A binder to this site on the DUF2267 domain-containing protein of Actinomycetes faced a problem of mixed chemistry. Nonpolar helical side chains lay beside acidic and basic groups, so covering the former risked stripping water from the latter without supplying new partners. An antibody Fv was edited against this surface, and each mutant was compared with the parent, the best design at that point. All structures and binding effects described here were computed, and none was measured.

Target sequence: MNEIVELIRRRACLAESRDAERAAHAVLRTLSERISPEAAASLAVQLPAGLADDLRPGGGRGERFELEDFVGRIAHRADLTDPEAVHRAGVVLAVLGRETVQVADEVWDVLPEPLRHLVAARAA

Starting Fv: VH: QVQLVQSGAEVKKPGASVKVSCKASGYNFLDDAISWVRQAPGQGLEWMGWIIPVVGMTSYNQKLQGRVTMTTDTSTSTAYMELRSLRSDDTAVYYCARLPISPFDLLDYWGQGTLVTVSS VL: DIVMTQSPDSLAVSLGERATINCKSSQSLASRGKNKNYLTWYQQKPGQPPKLLIYWASKRYSGVPDRFSGSGSGTDFTLTISSLQAEDVAVYYCQSFSGRFITFGQGTKLEIK

Folding the sequences together gives this model.
């Protein structure tokens, strides 16, 4: 069983593991659009195969997302409203930061500033 | 007990601005959004916008054409709605309402409403 | 912009009889997985804020009497009151949530015939 998915489910207070899985996929696929192949590979080796597949080489250059763009892509991919996507992204990113040995600096750097603050607060 | 308590009624002249407050209690203010909805006398409900306090992200009804600004003060669990360049057809009761992010995409708790009257 | 249209604008129904209010959206409100419809119903009595009745088209909010039910999907939705009570006299609104925007229907006034 995917321990990361279960942690997300519990922390987001979701009844169904499939909703946690969907959120995790949406966040990882969105990240893959901006992180480098090296950062994607570094993160992927620390994830279960089902989640690691989301981190396909995207050719990104490490540019930071605007908040509305990041949230909008996650909302679309996870079939959520924008407010739901903010909450889910915060939980997913906090769990990823806790459960992977070290989140690459490039992954952190592509996050919109308000989300970086949210993730840091929830990791504590 | 979730509670949203709004500031008192206001009388304004055309061209002025109004800022209505909404103090939230009984839930985690940062996690849920606050939406603002107004209702002119004898008319239906008109959504104005929402704000997500934890990240400051907003969405506005484009019909208000940039006249509205929504903010929060997280230290006091208070949301604010400012409407600028007031016109007589802005006379309405202004409500704040909680927009929970899970499991509901709806407005579950409403403030008592704030009457704003715009008259010359 | 989504347009939400309710019908009728007003309606009079005898006590104990069925009342039916329709809501039509200009765009589908179904989630991509089609497991939710982002359609909500509210009741508003004079001098009061709206009260939540039904969410996700058909789910009754806590404390709402069983005589209230919602149905429909995609663009066409219905609120039904199976046996009208005197306290059900109110204006009823449908609401959509699509992406980041909320839109209300124009309202339907329900009266006792």
């Amino acid at each position: 069983m995917n321990e990361i998915v279960e942690l997300i489910r519990r922390r987001a207070c979701l009844a169904e593991s499939r909703d946690a899985e969907r959120a995790a996929h949406a966040v990882l696929r969105t990240l893959s659009e901006r992180i480098s192949p090296e950062a994607a590979a570094s993160l992927a080796v620390q994830l279960p195969a089902g989640l690691a597949d989301d981190l396909r080489p995207g050719g990104g250059r490490g540019e930071r997302f605007e908040l509305e763009d990041f949230v909008g892509r996650i909302a679309h991919r996870a079939d959520l409203t924008d407010p739901e996507a903010v909450h889910r992204a915060g939980v997913v990113l906090a769990v990823l930061g806790r459960e992977t040995v070290q989140v690459a600096d490039e992954v952190w750097d592509v996050l919109p500033e308000p989300l970086r603050h949210l993730v840091a607060a929830r990791a504590a | 007990q979730v509670q949203l308590v709004q500031s008192g009624a206001e009388v304004k002249k055309p061209g002025a601005s109004v800022k209505v407050s909404c103090k939230a209690s009984g839930y985690n203010f940062l996690d849920d959004a606050i939406s603002w909805v107004r209702q002119a006398p004898g008319q239906g409900l008109e959504w104005m916008g929402w704000i997500i306090p934890v990240v400051g992200m907003t969405s506005y009804n484009q019909k208000l054409q940039g006249r509205v600004t929504m903010t929060t003060d997280t230290s006091t669990s208070t949301a604010y709605m400012e409407l600028r360049s007031l016109r007589s057809d802005d006379t309405a009761v202004y409500y704040c309402a909680r927009l929970p992010i899970s499991p509901f995409d709806l407005l579950d708790y409403w403030g008592q409403g704030t009457l704003v009257t715009v008259s010359s | 912009d989504i347009v939400m249209t309710q019908s009728p604008d007003s309606l009079a129904v005898s006590l104990g009889e069925r009342a039916t209010i329709n809501c039509k959206s200009s765009q589908s409100l179904a989630s991509r997985g089609k497991n939710k419809n982002y359609l909500t119903w509210y009741q508003q009595k004079p001098g009061q804020p709206p009260k939540l009745l039904i969410y996700w088209a058909s789910k009754r909010y806590s404390g709402v009497p069983d005589r209230f039910s919602g149905s429909g999907s995609g663009t066409d939705f219905t609120l039904t009151i199976s046996s009208l009570q005197a306290e059900d006299v109110a204006v009823y609104y449908c609401q959509s949530f699509s992406g980041r925007f909320i839109t209300f229907g124009q309202g339907t006034k329900l009266e006792i015939k």

Numbering ran sequentially along each chain rather than by an antibody scheme. Binder residues carry the prefix VH or VL, and unprefixed residues belong to the target.

## Mutant 1: VH S102Y + VL N35G

Neither VH Ser102, in CDR-H3, nor VL Asn35, in CDR-L1, had a steady contact with the target. Their replacement by tyrosine and glycine looked neutral in the prediction, and the parent was kept. The new residues found no steady partners either, suggesting that these positions contributed little. Elsewhere, VL Arg32 lost a hydrogen bond to His76, and VL Tyr38 its packing against Thr81, without evident cost.

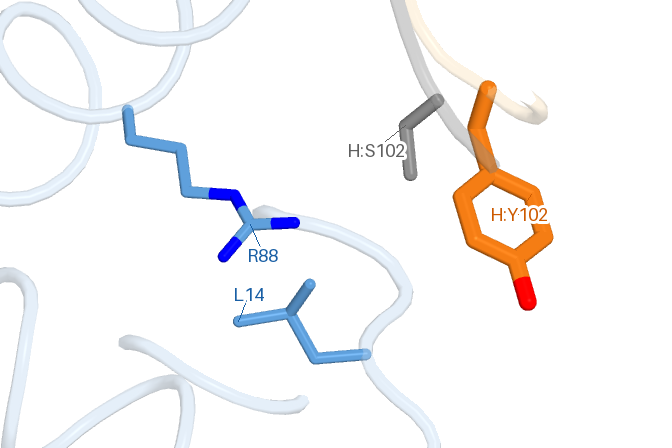
VH S102Y is shown with the old side chain in gray, the new one in orange, and target residues Leu14 and Arg88 in blue. Here and below, any dashes link polar atoms that lie close in one sampled model; the description keeps to bonds found in a majority of the models.

## Mutant 2: VH I52W + VL R100K

VH Ile52, in CDR-H2, rested on Pro83 and Val86, while VL Arg100, in CDR-L3, lay against Asp82 and formed a salt bridge with it. The variant bearing tryptophan and lysine was expected to bind far less avidly than the parent and was dropped. It could not be placed reliably on the target. The indole may have been too bulky, although this mutant alone could not separate the edits.

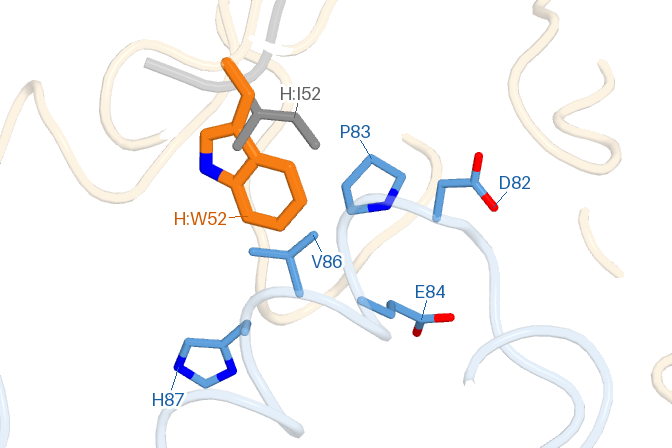
VH I52W is shown with Asp82, Pro83, Glu84, Val86 and His87.

## Mutant 3: VH I52L + VL R100K

Lysine again replaced VL Arg100 beside Asp82, but leucine now took the place of VH Ile52 over Pro83 and Val86. Predicted binding improved, and this mutant became the parent.

VH Leu52 kept both nonpolar contacts, whereas VL Lys100 only grazed Asp82. VH Asp31 exchanged its salt bridge to Arg122 for packing and a backbone hydrogen bond with His87. VH Val54 loosened from Leu118, and VL Gly33 lost its hydrogen bond to Asp79. Neither edit could be credited alone, but the lysine shared with mutant 2 showed that leucine was strongly preferred to tryptophan, probably for its size.

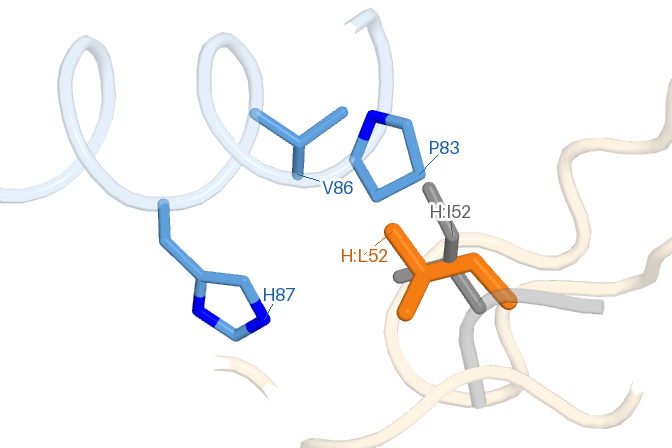
VH I52L is shown with Pro83, Val86 and His87.

## Mutant 4: VH D31K + VH L52S

These edits reversed the charge of VH Asp31, the CDR-H1 residue against His87, and put a small polar group where VH Leu52 had covered Pro83 and Val86. In the prediction the mutant looked like a large step backward, and it was discarded. No dependable binding geometry emerged. Serine plausibly left the nonpolar patch uncovered, and lysine may have been repelled by Arg122.

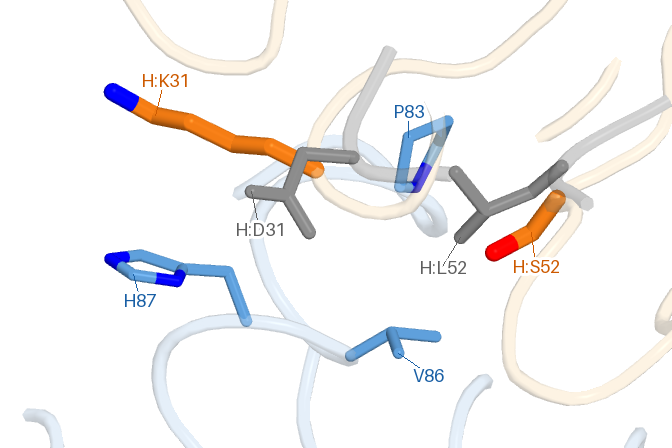
VH L52S and VH D31K are shown with Pro83, Val86 and His87.

## Mutant 5: VH V54W + VH I101T

VH Val54, in CDR-H2, lightly brushed Val86, His87 and Leu118, and VH Ile101, in CDR-H3, leaned on His87. With tryptophan and threonine in their places, the variant was predicted to bind much more weakly than the parent, which was retained. Its position on the target was too uncertain for contacts to be read. Crowding by tryptophan and loss of nonpolar surface with threonine were both possible causes.

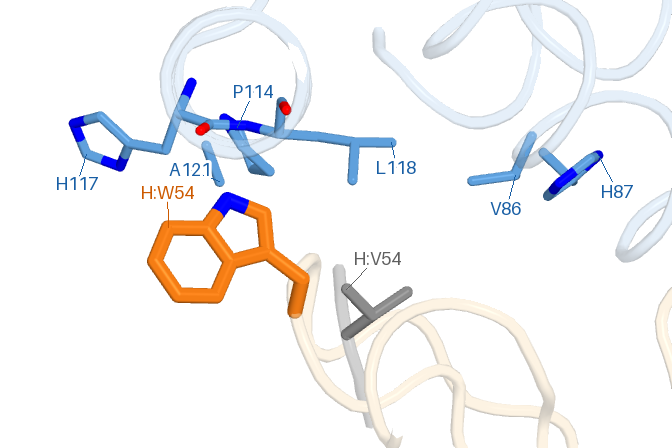
VH V54W is shown with Val86, His87, Pro114, His117, Leu118 and Ala121.

## Mutant 6: VH I101V + VL S31Y

VH Ile101, against His87, was shortened to valine, and VL Ser31, a CDR-L1 residue just within reach of Asp79, became tyrosine. Computed binding held about level, and neither edit was carried forward. VH Val101 contacted Pro83, Glu84 and His87, while the tyrosine only skimmed Asp79. VL Arg32 lost its hydrogen bond to the His76 backbone and VL Phe97 its contact with Pro83, so gains and losses may have cancelled.

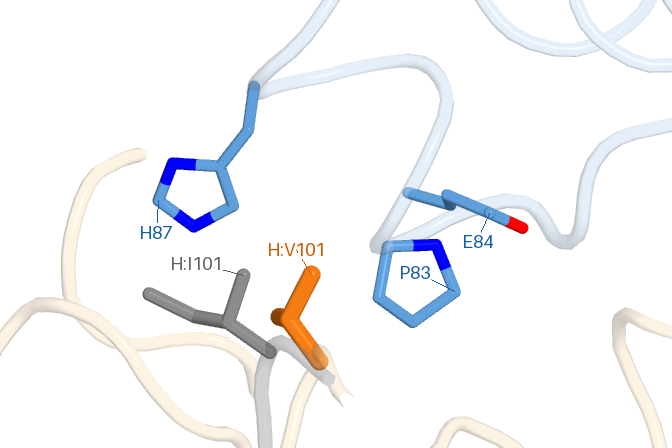
VH I101V is shown with Pro83, Glu84 and His87.

## Mutant 7: VH V54G + VH M57E

Glycine replaced VH Val54 at the fringe of Val86, His87 and Leu118. Glutamate replaced its CDR-H2 neighbour VH Met57, which nestled among Leu67, Glu68, Val71, Asp82 and Val86. The modelled mutant looked like a severe setback and was rejected. No trustworthy complex was obtained. A carboxylate would probably be unwelcome among nonpolar residues flanked by acids, although glycine might also have loosened the loop.

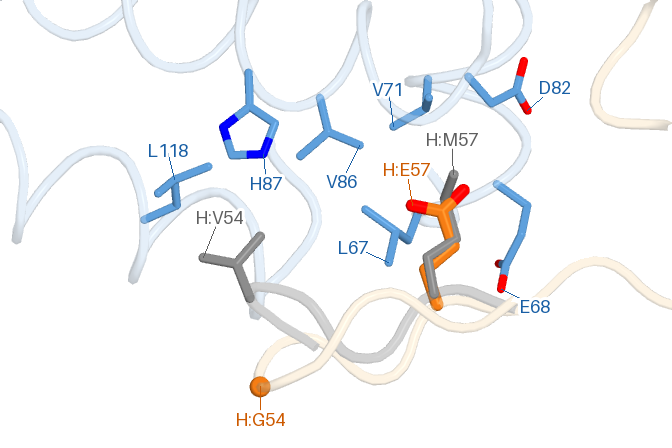
VH M57E and VH V54G, laid onto the parent's pose, are shown with Leu67, Glu68, Val71, Asp82, Val86, His87 and Leu118.

## Mutant 8: VH D31S + VL S31Y

Serine replaced VH Asp31 against His87, and tyrosine again replaced VL Ser31 at the edge of Asp79. This variant was expected to bind less avidly than the parent and was set aside.

VH Ser31 kept the backbone hydrogen bond to His87 but not the packing. VL Tyr31 lay against Asp79 and Leu80 and hydrogen-bonded to the Leu80 backbone. VL Lys100 gained a salt bridge to Asp82, while VL Phe97 left Pro83. With so much gained, the contacts did not readily explain the decline, but the tolerance of tyrosine in mutant 6 cast suspicion on VH D31S.

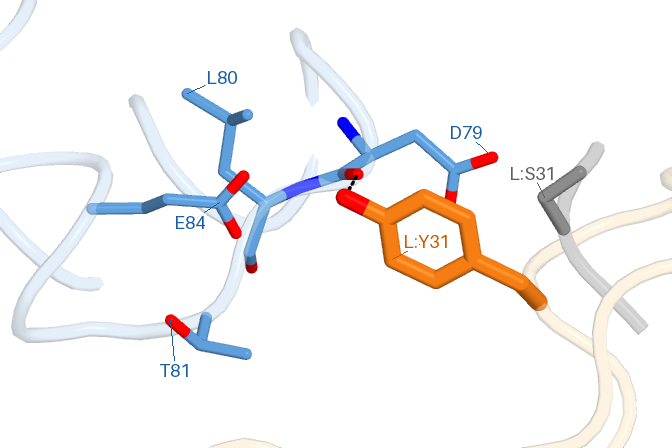
VL S31Y is shown with Asp79, Leu80, Thr81 and Glu84.

## Mutant 9: VH F104G + VL Y38R

VH Phe104, in CDR-H3, abutted Glu84 and was changed to glycine. VL Tyr38, in CDR-L1, scarcely reached Asp79 and was changed to arginine. The computed consequence was stronger binding, and both edits passed into the parent.

The backbone of VH Gly104 hydrogen-bonded to Thr81 and Glu84. VL Arg38 formed a salt bridge with Glu84, lay along Thr81 and hydrogen-bonded to the Asp79 backbone. VH Val54 settled against Leu118 and VL Lys100 against Asp82, although VH Asp31 lost its hold on His87. Removing the ring may have let polar partners reach the acidic stretch, but the edits were not tested separately.

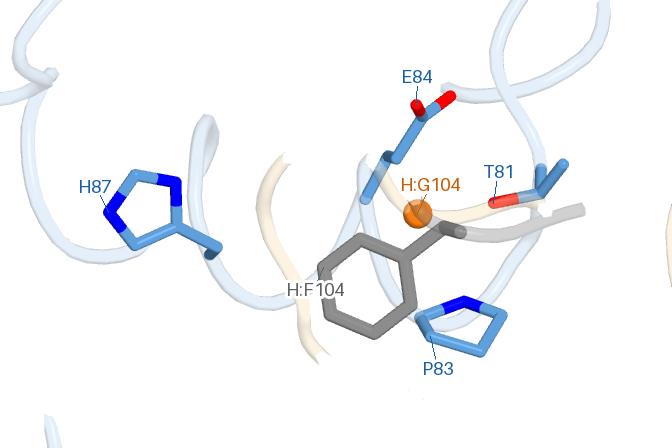
VH F104G is shown with Thr81, Pro83, Glu84 and His87.

## Mutant 10: VL R32S + VL G33N

In CDR-L1, VL Arg32 hydrogen-bonded to the backbones of His76 and Arg77 and, through its own backbone, to Asp79. VL Gly33 had no stable partner. Substituting serine and asparagine appeared to make little difference to predicted binding, so the parent stood. VL Ser32 retained only a faint contact with Asp79, while VL Asn33 met Arg22. Either that contact compensated, or the lost hydrogen bonds had been worth little in competition with water.

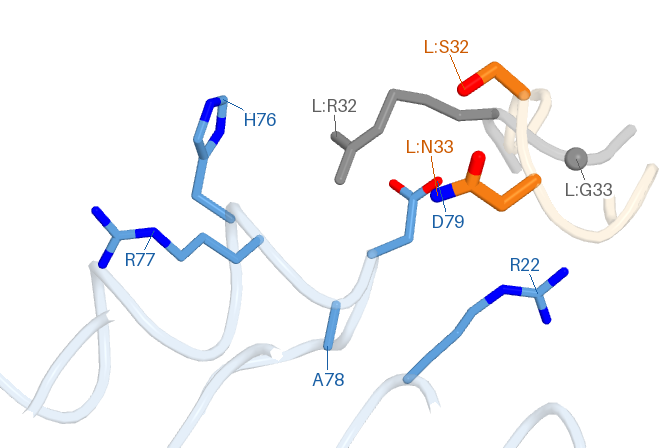
VL R32S and VL G33N are shown with Arg22, His76, Arg77, Ala78 and Asp79.

## Mutant 11: VH I101E

VH Ile101, still resting on His87, was changed to glutamate. The variant was predicted to bind more avidly than the parent and replaced it. VH Glu101 preserved the packing and added a salt bridge to Arg122. VH Asp31 regained its His87 contacts, while VH Val54 eased away from Leu118. The gain belonged to this single edit, probably because glutamate offered both methylene groups for His87 and a charge for Arg122, which valine and threonine had lacked.

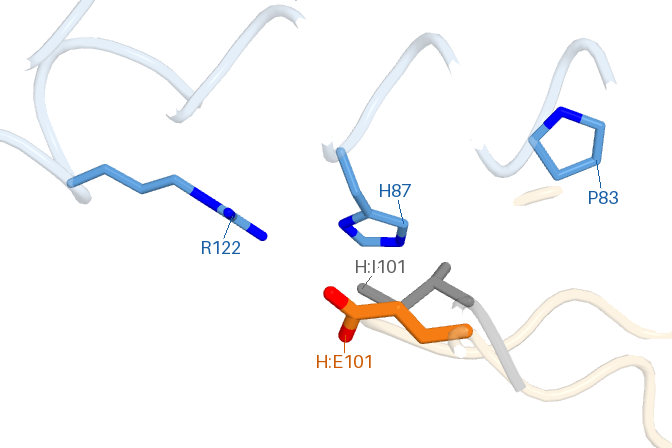
VH I101E is shown with Pro83, His87 and Arg122.

## Mutant 12: VH L52W + VL K34Y

Tryptophan replaced VH Leu52 over Pro83 and Val86, and tyrosine replaced VL Lys34, a CDR-L1 residue that grazed Arg22. The mutant looked far worse in the prediction and was not kept.

VH Trp52 contacted Pro83, Val86 and His87. VL Tyr34 touched Asp19, Arg22, Asp79 and Leu80 and hydrogen-bonded to the Ala78 backbone. VH Leu99 reached Pro83 and VH Glu101 hydrogen-bonded to His87, from which VH Asp31 withdrew. These richer contacts did not explain the result, although the similar fate of mutant 2 implicated the tryptophan.

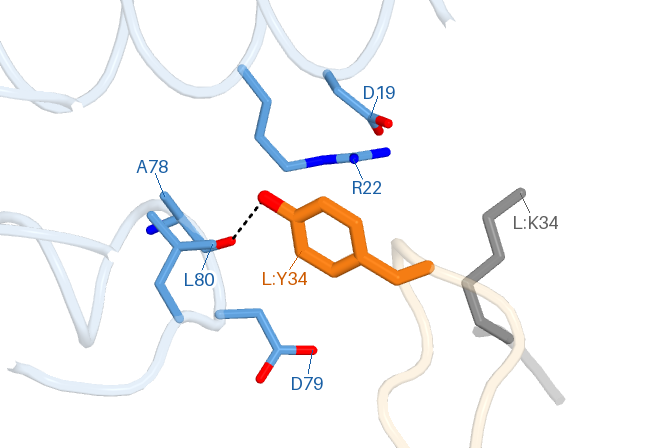
VL K34Y is shown with Asp19, Arg22, Ala78, Asp79 and Leu80, with the parent laid onto the mutant's pose.

## Mutant 13: VL S31Y

VL Ser31, in slight contact with Asp79, was changed to tyrosine with no accompanying edit. Predicted binding was essentially unchanged, and the parent remained. The ring packed against Asp79, apparently to little benefit. This supported VH D31S as the liability in mutant 8, although the parents differed.

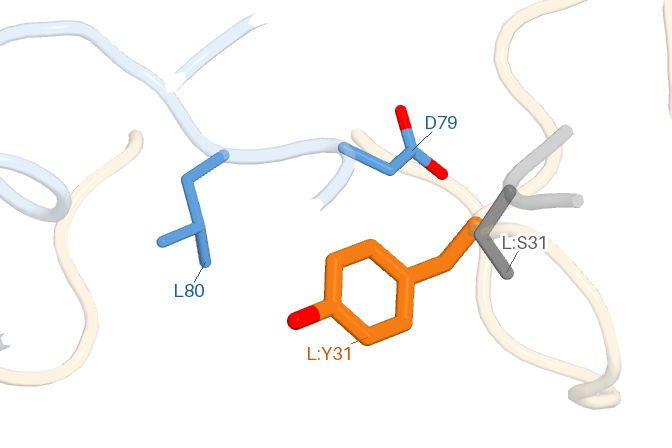
VL S31Y is shown with Asp79 and Leu80.

## Mutant 14: VL S31A

Alanine removed the hydroxyl of VL Ser31 at the margin of Asp79. The variant was expected to bind about as well as the parent and was not adopted. Alanine made the same glancing contact, suggesting that neither the hydroxyl nor side-chain size mattered much there.

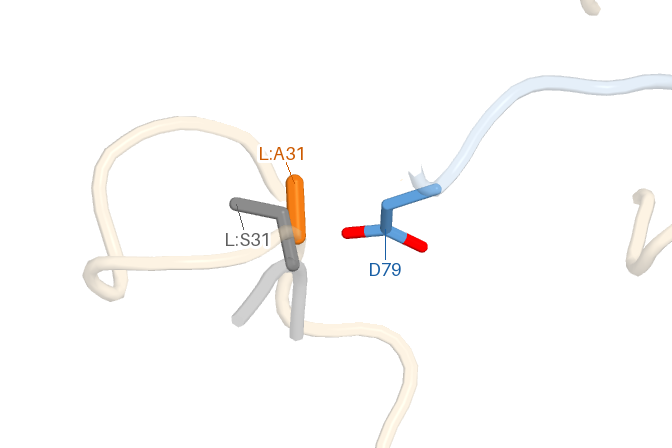
VL S31A is shown with Asp79.

## The resulting design

Mutant 11 was the best design overall. It carried VH I52L + I101E + F104G and VL Y38R + R100K, had a confidently modelled interface, and was predicted to bind far better than the starting Fv.

Final Fv: VH: QVQLVQSGAEVKKPGASVKVSCKASGYNFLDDAISWVRQAPGQGLEWMGWILPVVGMTSYNQKLQGRVTMTTDTSTSTAYMELRSLRSDDTAVYYCARLPESPGDLLDYWGQGTLVTVSS VL: DIVMTQSPDSLAVSLGERATINCKSSQSLASRGKNKNRLTWYQQKPGQPPKLLIYWASKRYSGVPDRFSGSGSGTDFTLTISSLQAEDVAVYYCQSFSGKFITFGQGTKLEIK

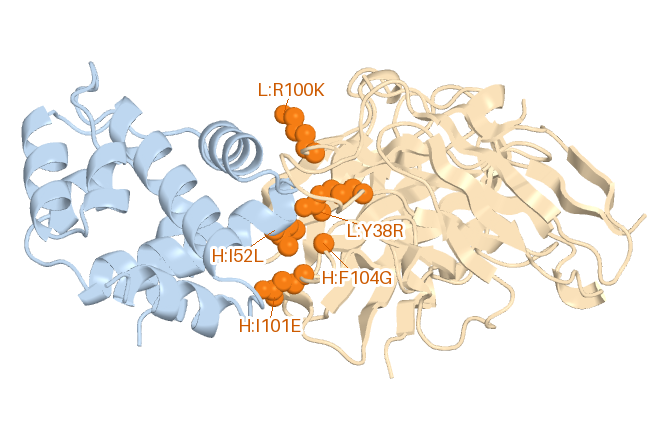
The whole final complex is shown with the target in pale blue, the binder in pale orange, and side chains differing from the start as orange spheres.

The predictions favored a nonpolar CDR-H2 core: VH Trp50 on Asp82 and Pro83, a medium aliphatic residue such as VH Leu52 on Pro83 and Val86, and VH Val55 and VH Met57 around Leu67. Beside this core they favored complementary charges, with VH Glu101 facing Arg122 and VL Arg38 facing Glu84, the latter in combination with VH Gly104. Backbone hydrogen bonds from VH Asp31 to His87 and from VL Gly99 to Asp82, and packing by VL Phe97 and VL Lys100, supported the interface. VH Asp105 remained near Glu84, a possible repulsion that went untested.

VL positions 31 to 33 tolerated the edits tried. On the evidence of paired edits, the predictions disfavored tryptophan or serine at VH 52, tryptophan or glycine at VH 54, an acid at VH 57, threonine at VH 101 and replacement of VH Asp31. Overall, they rewarded matched size and charge more consistently than additional contacts.